The starting design was an 82-residue minibinder whose three helices lay against a DsrE/DsrF-like family protein from Alcanivoracaceae. All structures and binding outcomes described here were computed predictions, not measurements.

Target sequence: MSPLLICRTPPHQDDSLAELLDMALTLAAFGQSVTLLFLGEAIQHLIGHGPATGRRDITELLNALSDYGITCAAPHSALETVTPFVPVTAVNDDALPALLAQASHAWGW

Starting design: SKKRTEEEIKEAKQLARKILKGNSKLLEKLIKQAEEKIKALKKAEGSEETKKQIEKLKKQVEKLKKQNPKMNKRLVDFILNN

Computed backbone of the complex, before any changes:
């Protein structure tokens, strides 16, 4: 099974997104197909802003993730209220237990 | 508010143990693959490109070793509290 990296922290609390992406890219470099799952307020990492904040490098990286075999995913309910600036695969809100049970490898942020 | 049953907590702990074991096995495999690739590159031609590849692999190995314990703890906390 593909590694599952789970992010639950909102933006502006710490460097969780940068650490997550660093791990995802490292795993992808070793041929792993990585899924990044954004739960709760973590979806806010993926909503548009762009300019002023020094996040341009992260925004460009997020837009390139599919080139590395990295998929962003989030619960359907989270996607009903926001429009991410990158492609995000919707998962059923009650699918998380099955995703964890099927995952051979998972890490959290 | 509902409390988790003793059985639900037991099942969450079992899931966390399985994932931690799988995480360790995957990272050990990837680190071994990287070390083997470094060894092969050192036997090959000592070009500037080869030296850059070796350094990149060493950094990736360090990242895998550095990040695993922290992220394992965060996953376990998520599973046990969910």
């Amino acid at each position: 099974m593909s590694p599952l990296l789970i992010c639950r922290t909102p933006p502006h609390q710490d460097d969780s997104l940068a650490e997550l992406l660093d791990m995802a890219l490292t795993l992808a470099a070793f041929g792993q197909s990585v899924t990044l799952l954004f739960l709760g307020e973590a979806i806010q990492h993926l909503i548009g802003h762009g300019p002023a904040t020094g996040r341009r490098d992260i925004t460009e990286l997020l837009n390139a993730l599919s080139d590395y075999g990295i998929t962003c995913a989030a619960p359907h309910s989270a996607l009903e209220t926001v429009t991410p600036f990158v492609p995000v695969t919707a998962v059923n809100d009650d699918a998380l237990p099955a995703l964890l049970a099927q995952a051979s490898h998972a890490w959290g942020w | 508010s509902k409390k988790r049953t003793e059985e639900e907590i037991k099942e969450a702990k079992q899931l966390a143990r399985k994932i931690l074991k799988g995480n360790s096995k995957l990272l050990e495999k990837l680190i071994k693959q990287a070390e083997e690739k470094i060894k092969a590159l050192k036997k090959a031609e000592g070009s500037e490109e080869t030296k850059k590849q070796i350094e990149k692999l060493k950094k990736q190995v360090e990242k895998l070793k550095k990040q695993n314990p922290k992220m394992n703890k965060r996953l376990v906390d998520f599973i046990l509290n969910n």

The binder's first and third helices met the target strand running from His105 to Trp109. Its second helix rested on the target helix bearing Asp22, Met23, Thr26 and Phe30.

Trial 1 made the binder substitutions Leu26Phe and Leu30Met in the first helix. Leu26 had touched target Gln32 and His105, and Leu30 target Phe30. The binder bearing them was predicted to stick far worse than the starting design, which remained the current lead. Phe26 additionally reached target Pro3, Leu27 and Trp107, and Met30 reached Gln32, but binder Gly22 lost its backbone hydrogen bond to target His105. The added bulk may have pushed the helix off the strand.

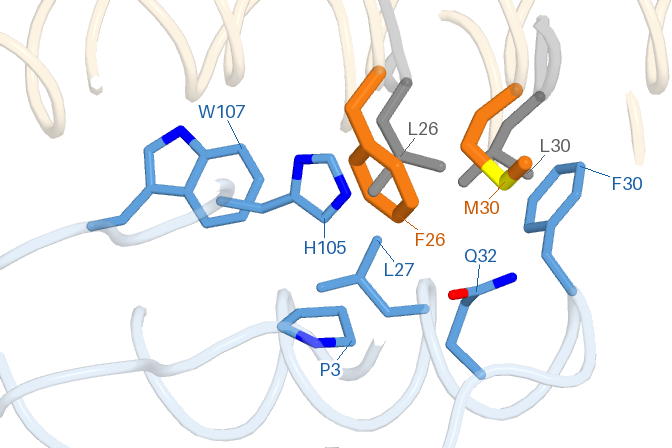
Leu26Phe and Leu30Met, with old side chains gray, new ones orange, and target residues including Phe30, His105 and Trp107 blue. Dashes in these pictures mark polar contacts in a single prediction; some don't hold up in repeat predictions, and the text doesn't count them.

Trial 2 combined Gln67Tyr, in a loop, with Met71His and Phe78Met in the third helix. On the target, Gln67 had grazed Met23, Met71 had contacted Met23, Trp107, Gly108 and Trp109, and Phe78 had met Arg8, Leu39 and Leu96. Predicted affinity rose, and this variant became the current lead. His71 kept the backbone pairing with target Gly108 and added hydrogen bonds to that backbone and Trp109. Met78 lay against target Ile6, Arg8 and Gly108, while Tyr67 found no lasting partner. Histidine's polar ring plausibly helped, though no substitution was tested alone.

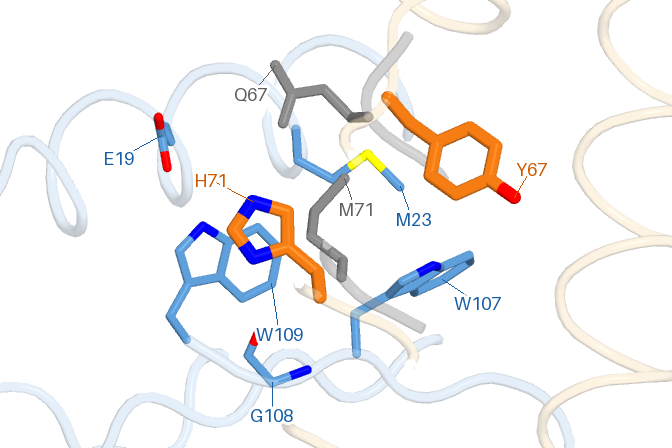
Met71His and Gln67Tyr with target Met23, Trp107, Gly108 and Trp109.

Trial 3 introduced Asn23Gln, Leu26Gln and Leu27Phe in the first helix. Asn23 had hydrogen-bonded to the target's Ala106 backbone and, like Leu27, touched target Trp107; Leu26 had touched target His105. Modelled binding was far worse than that of the current lead. The variant could not be placed reliably, leaving its contacts unknown. A longer amide at position 23 may have misaligned the hydrogen bond.

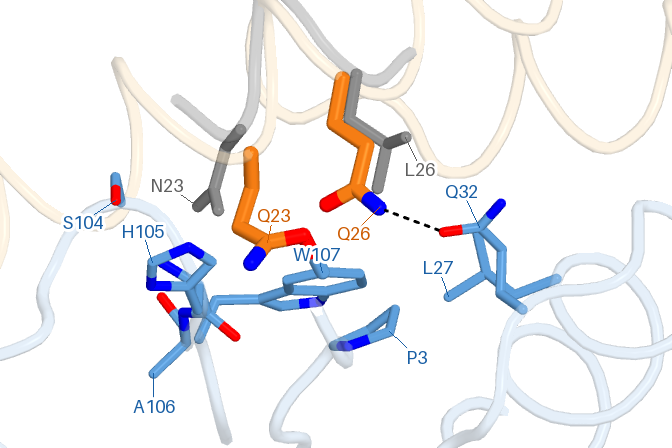
Asn23Gln and Leu26Gln with target His105, Ala106 and Trp107.

Trial 4 made Asn23Thr, Leu27Met and Leu30Lys, replacing residues that together contacted target Ala106, Trp107 and Phe30. Put simply, the predicted grip was far looser than the current lead's. No dependable bound arrangement emerged. Threonine may have been too short for asparagine's hydrogen bond, and charged lysine a poor replacement in a hydrophobic patch.

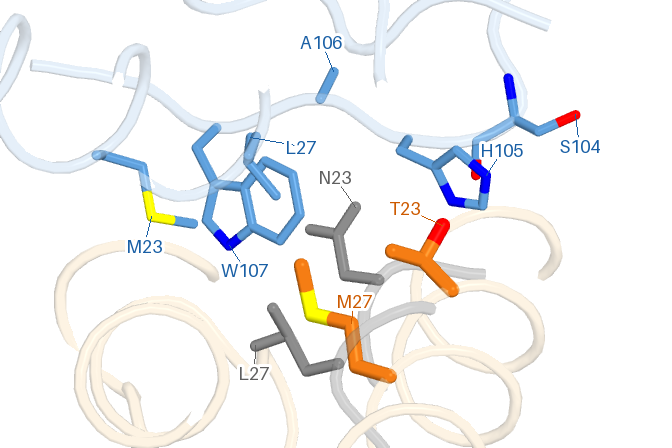
Asn23Thr and Leu27Met, overlaid on the earlier design's pose, with target Ala106 and Trp107.

Trial 5 built Leu26His and Leu30Phe into the current lead, where the leucines had rested on target His105 and Phe30, respectively. The variant was computed to be the weaker binder by far. Its position on the target was uncertain, so contacts offered no explanation, but rigid rings may have fitted poorly where leucines had sat.

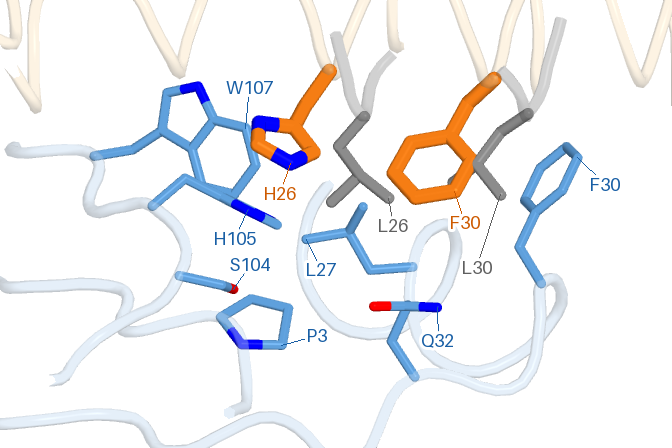
Leu26His and Leu30Phe with target Phe30, Gln32 and His105.

Trial 6 paired Lys18Arg with Ala34Gly, both in the first helix. Lys18 had brushed target Ala101, and Ala34 had sat against target Phe30. The binder bearing them was predicted to stick better than the current lead, and replaced it. Arg18 hydrogen-bonded to the target backbone at Leu100, Ala101 and Ala103. Gly34 scarcely reached target Phe30, but binder Leu57 now contacted that ring. Arginine's guanidinium group suits the exposed carbonyls at a helix end, although repacking around Phe30 may also have contributed.

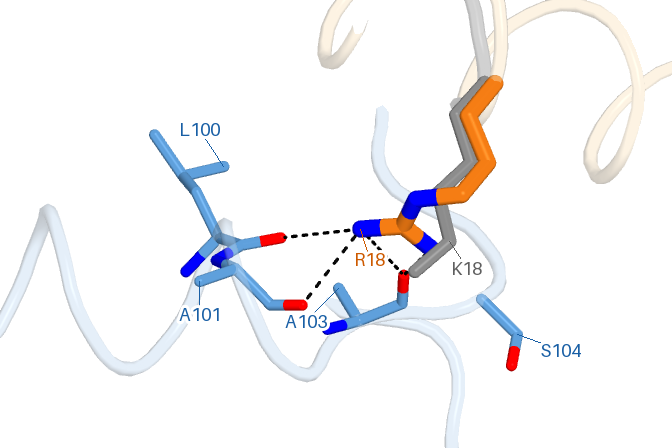
Lys18Arg with target Leu100, Ala101, Ala103 and Ser104.

Trial 7 made Leu26Ala, Leu27His and, in the second helix, Leu64Ala. On the target, the first leucine had touched His105, the next Trp107, and the third Thr26 and Phe30. Predicted affinity fell steeply relative to the current lead. No trustworthy placement was found; removing so much hydrophobic surface probably undermined both helices' hold.

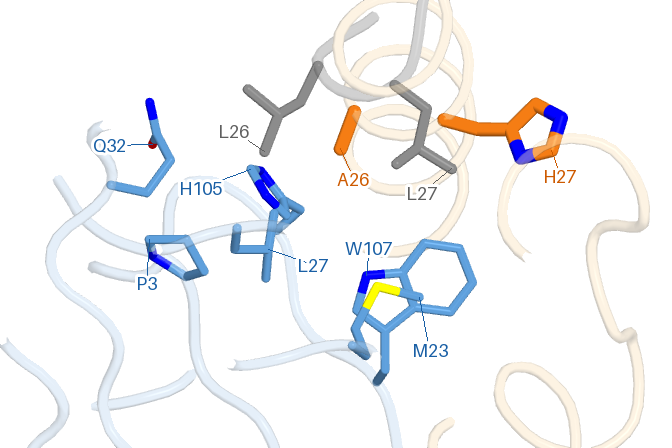
Leu26Ala and Leu27His with target Gln32, His105 and Trp107.

Trial 8 combined Gln60Tyr, Leu64Phe and Asn72Leu. In the second helix, Gln60 had touched target Phe30, and Leu64 target Thr26 and Phe30; in the third, Asn72 had hydrogen-bonded to target Trp107. Modelled binding was worse than that of the current lead. Both new rings covered more of the target helix, but Leu72 could not make asparagine's bond. Binder Leu15 and Arg18 also lost their contacts with target Leu100, as did Leu75 with target Trp107. Losing the Asn72 bond may have loosened this whole side.

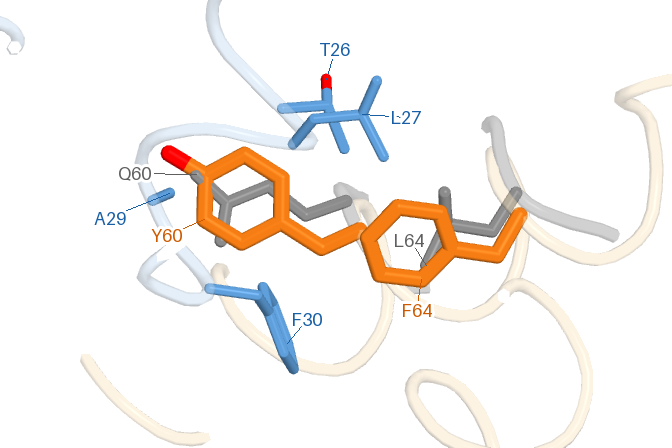
Gln60Tyr and Leu64Phe with target Thr26, Leu27, Ala29 and Phe30.

Trial 9 paired Gln60Tyr with Glu62Lys. Gln60 had met target Phe30, whereas Glu62 had no regular partner on the target. Put simply, the variant was expected to stick about as tightly as the current lead, and was not kept. Tyr60 spread across target Thr26, Ala29 and Phe30, and Lys62 stayed clear. The wider contact apparently added little.

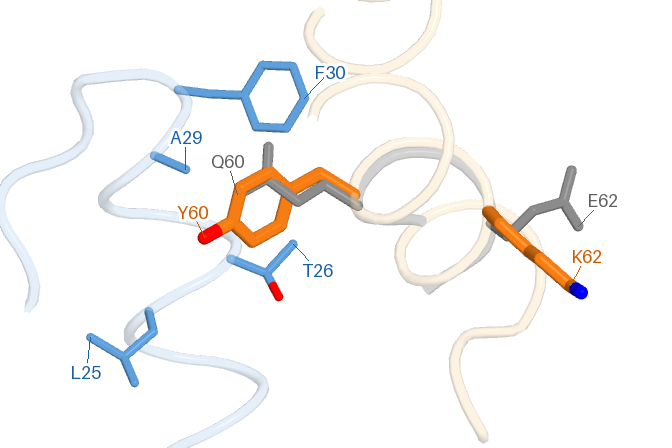
Gln60Tyr and Glu62Lys with target Thr26, Ala29 and Phe30.

Trial 10 built Leu64Phe and Asn68Gly into the current lead. Leu64 had touched target Thr26 and Phe30, while loop residue Asn68 made no persistent contact in this design. The variant was predicted to be neither stronger nor weaker, and was set aside. Phe64 added target Leu27, and Gly68 skimmed target Trp107. Gains elsewhere, including a hydrogen bond from binder Tyr67 to target Asp22, may have been offset by binder Leu57 leaving target Phe30. With both aromatic substitutions now tolerated in other pairings, Asn72Leu became the likeliest cause of the decline in trial 8.

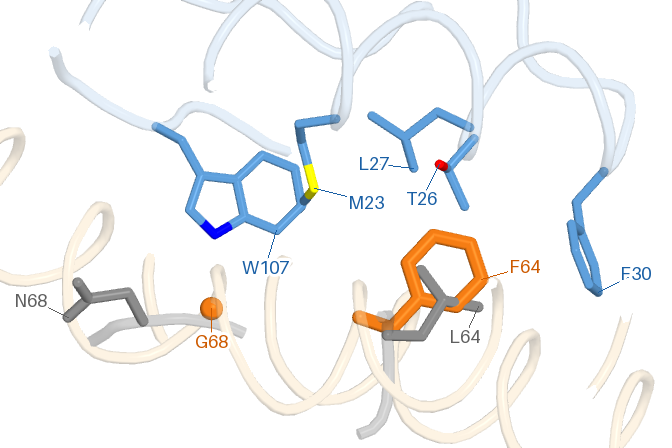
Leu64Phe and Asn68Gly with target Thr26, Leu27, Phe30 and Trp107.

Trial 11 made Leu30Gly, Lys63Trp and Asn82Gln. Leu30 had contacted target Phe30 and Gln32, Lys63 in the second helix had formed a salt bridge with target Asp22, and terminal Asn82 had grazed target Arg8. This binder was predicted to stick far worse than the current lead. Gly30 hardly reached target Phe30, Trp63 lay on target Asp22 and Met23 without a charge to offer, and Gln82 made only glancing contacts. Lost packing and the lost salt bridge were both plausible causes.

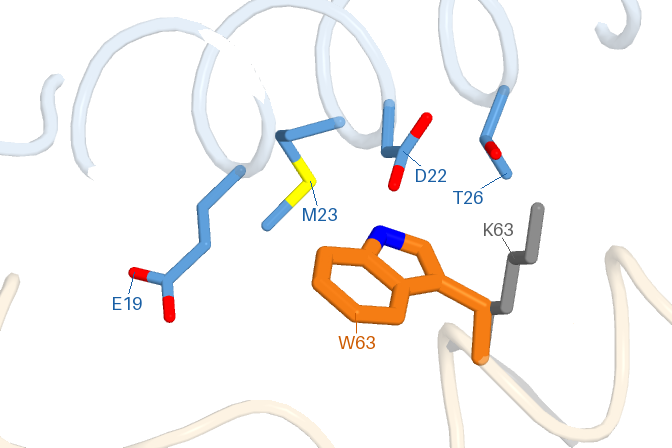
Lys63Trp with target Glu19, Asp22, Met23 and Thr26.

Trial 12 introduced Asn23Ile, Gln60His and Lys70His, one in each helix. Asn23 had bonded to the target's Ala106 backbone, Gln60 had touched target Phe30, and Lys70 had brushed target Glu19. Computed affinity dropped sharply relative to the current lead. His60 met target Ala29 and Phe30, and His70 was unengaged. Ile23 lay along target His105 to Trp107 without the hydrogen bond, and binder His71 lost its hold on target Trp107 and Gly108. This suggested that Asn23 helped align the binder along the strand.

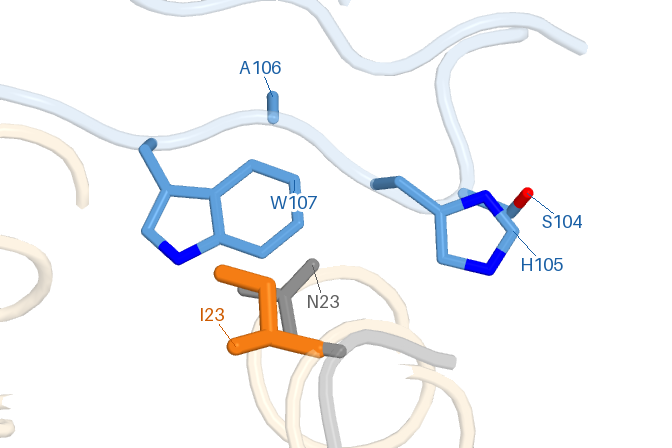
Asn23Ile with target Ser104, His105, Ala106 and Trp107.

Trial 13 combined Arg18Ser, Lys70Arg and Leu75Val. Arg18 had bonded to the target backbone around Ala101, Lys70 had just reached target Glu19, and Leu75 in the third helix had covered target Ala106 and Trp107. Predicted binding was on par with that of the current lead, which stayed. Ser18 lacked arginine's bonds, but Arg70 formed salt bridges with target Asp14 and Glu19, Val75 kept leucine's partners, and binder Ile19 gained target Ala103. Either gains balanced losses, or the Arg18 bonds mattered less than they appeared to.

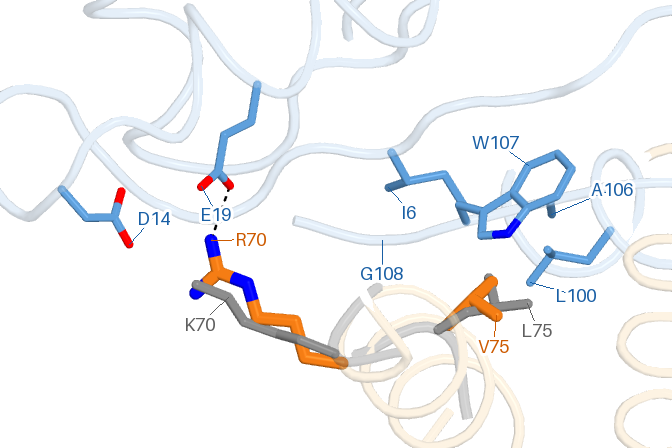
Leu75Val and Lys70Arg with target Asp14, Glu19, Ala106 and Trp107.

Trial 14 paired Glu36Asp, at a first-helix position outside the interface, with Gln60Tyr, where glutamine had touched target Phe30. Put simply, the binder was modelled to stick much as before, and the current lead stood. Asp36 remained uninvolved, and Tyr60 again covered target Thr26, Ala29 and Phe30, suggesting room for a ring but no need for one.

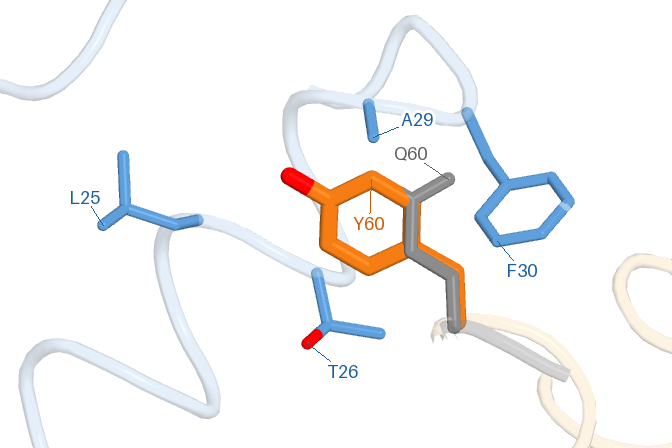
Gln60Tyr with target Leu25, Thr26, Ala29 and Phe30.

Trial 15 built Leu20Phe and Lys65Glu into the current lead's first and second helices. Neither original residue had consistently touched the target. The variant was predicted to be the weaker binder. The new residues also stayed off the target, yet binder Asn72 lost its hydrogen bond to target Trp107. Direct contacts did not explain this; a shift within the binder's own fold might have.

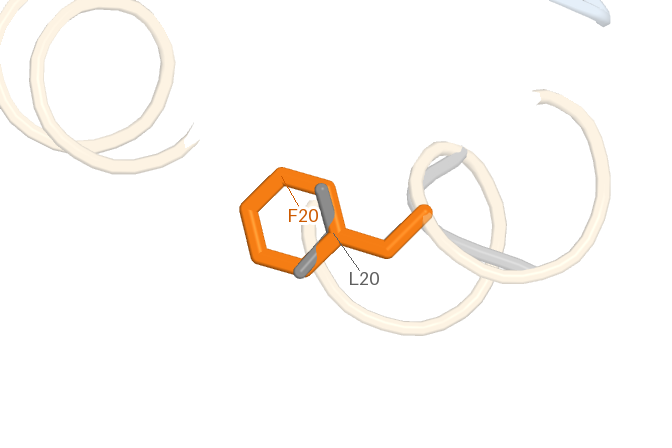
Leu20Phe, with no target residue near enough to draw.

Trial 16 made Lys25Glu and Ala40Glu, at first-helix positions that had no sustained contact with the target. The binder bearing them was expected to stick about as well as the current lead, which was retained. Neither glutamate engaged the target, probably explaining why the added negative charge made little difference.

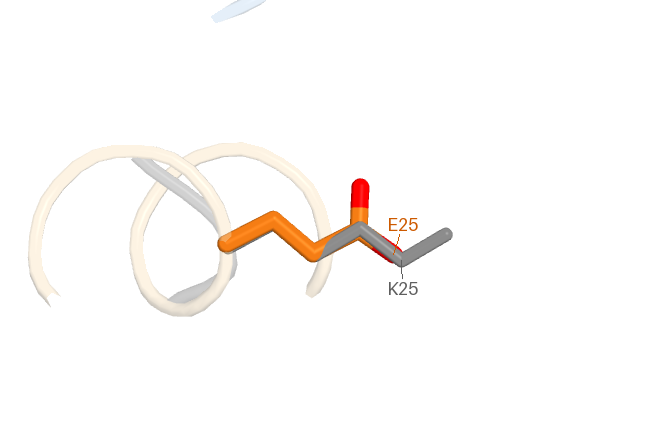
Lys25Glu, with no target residue within drawing range.

Trial 17 made His71Met, Asn72Asp and Met78Leu in the third helix. His71 had hydrogen-bonded to target Gly108 and Trp109, and Asn72 to target Trp107, while Met78 had touched target Ile6, Arg8 and Gly108. Predicted affinity fell relative to the current lead. Met71 kept only target Trp109, Asp72 merely grazed target Trp107, and Leu78 traded target Gly108 for Leu96. The lost hydrogen bonds were the likely cause, although the substitutions could not be separated.

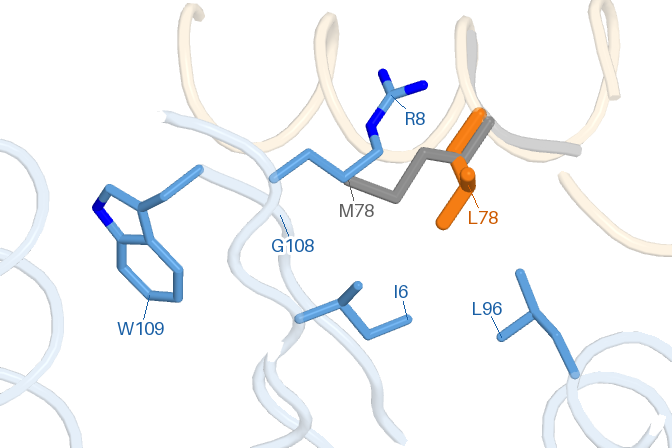
Met78Leu with target Ile6, Arg8, Leu96 and Gly108.

The best design overall came from trial 6 and carried Lys18Arg, Ala34Gly, Gln67Tyr, Met71His and Phe78Met. It was predicted to bind far better than the starting design, through a confidently modelled interface in which Tyr67 now rested on target Met23 and Trp107.

Final design: SKKRTEEEIKEAKQLARRILKGNSKLLEKLIKQGEEKIKALKKAEGSEETKKQIEKLKKQVEKLKKYNPKHNKRLVDMILNN

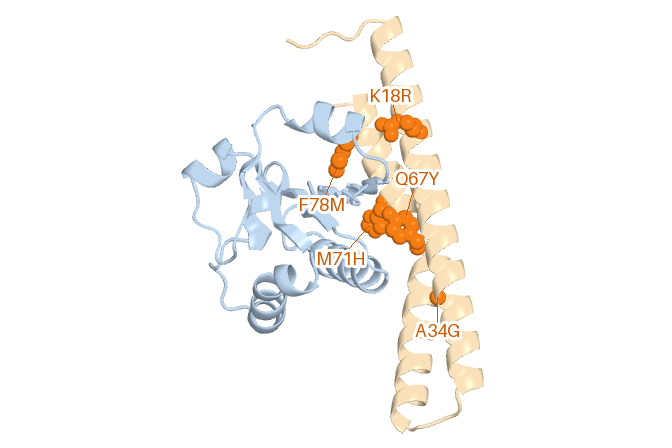
The final complex, with the target pale blue, the binder pale orange, and side chains that differ from the start as orange spheres.

The predictions favored a binder that hydrogen-bonded along the target's His105 to Trp109 strand, using the Gly22 backbone, asparagines at 23 and 72, and histidine at 71. They also favored leucines at binder positions 26, 27 and 30 against target His105, Trp107 and Phe30, a large hydrophobic residue at 64, and a positive charge at 63 facing target Asp22. Binder Met78 and Arg18 each accompanied a gain, though Arg18 was replaceable when Arg70 added salt bridges. Rings at binder positions 60 and 64, and valine at 75, were tolerated without evident benefit. Because substitutions came in groups, these preferences remained inferences. The changes to avoid were those that replaced Asn23 or Asn72, altered the leucines at 26, 27 and 30, or bought extra contact at the cost of hydrogen bonds to the target strand.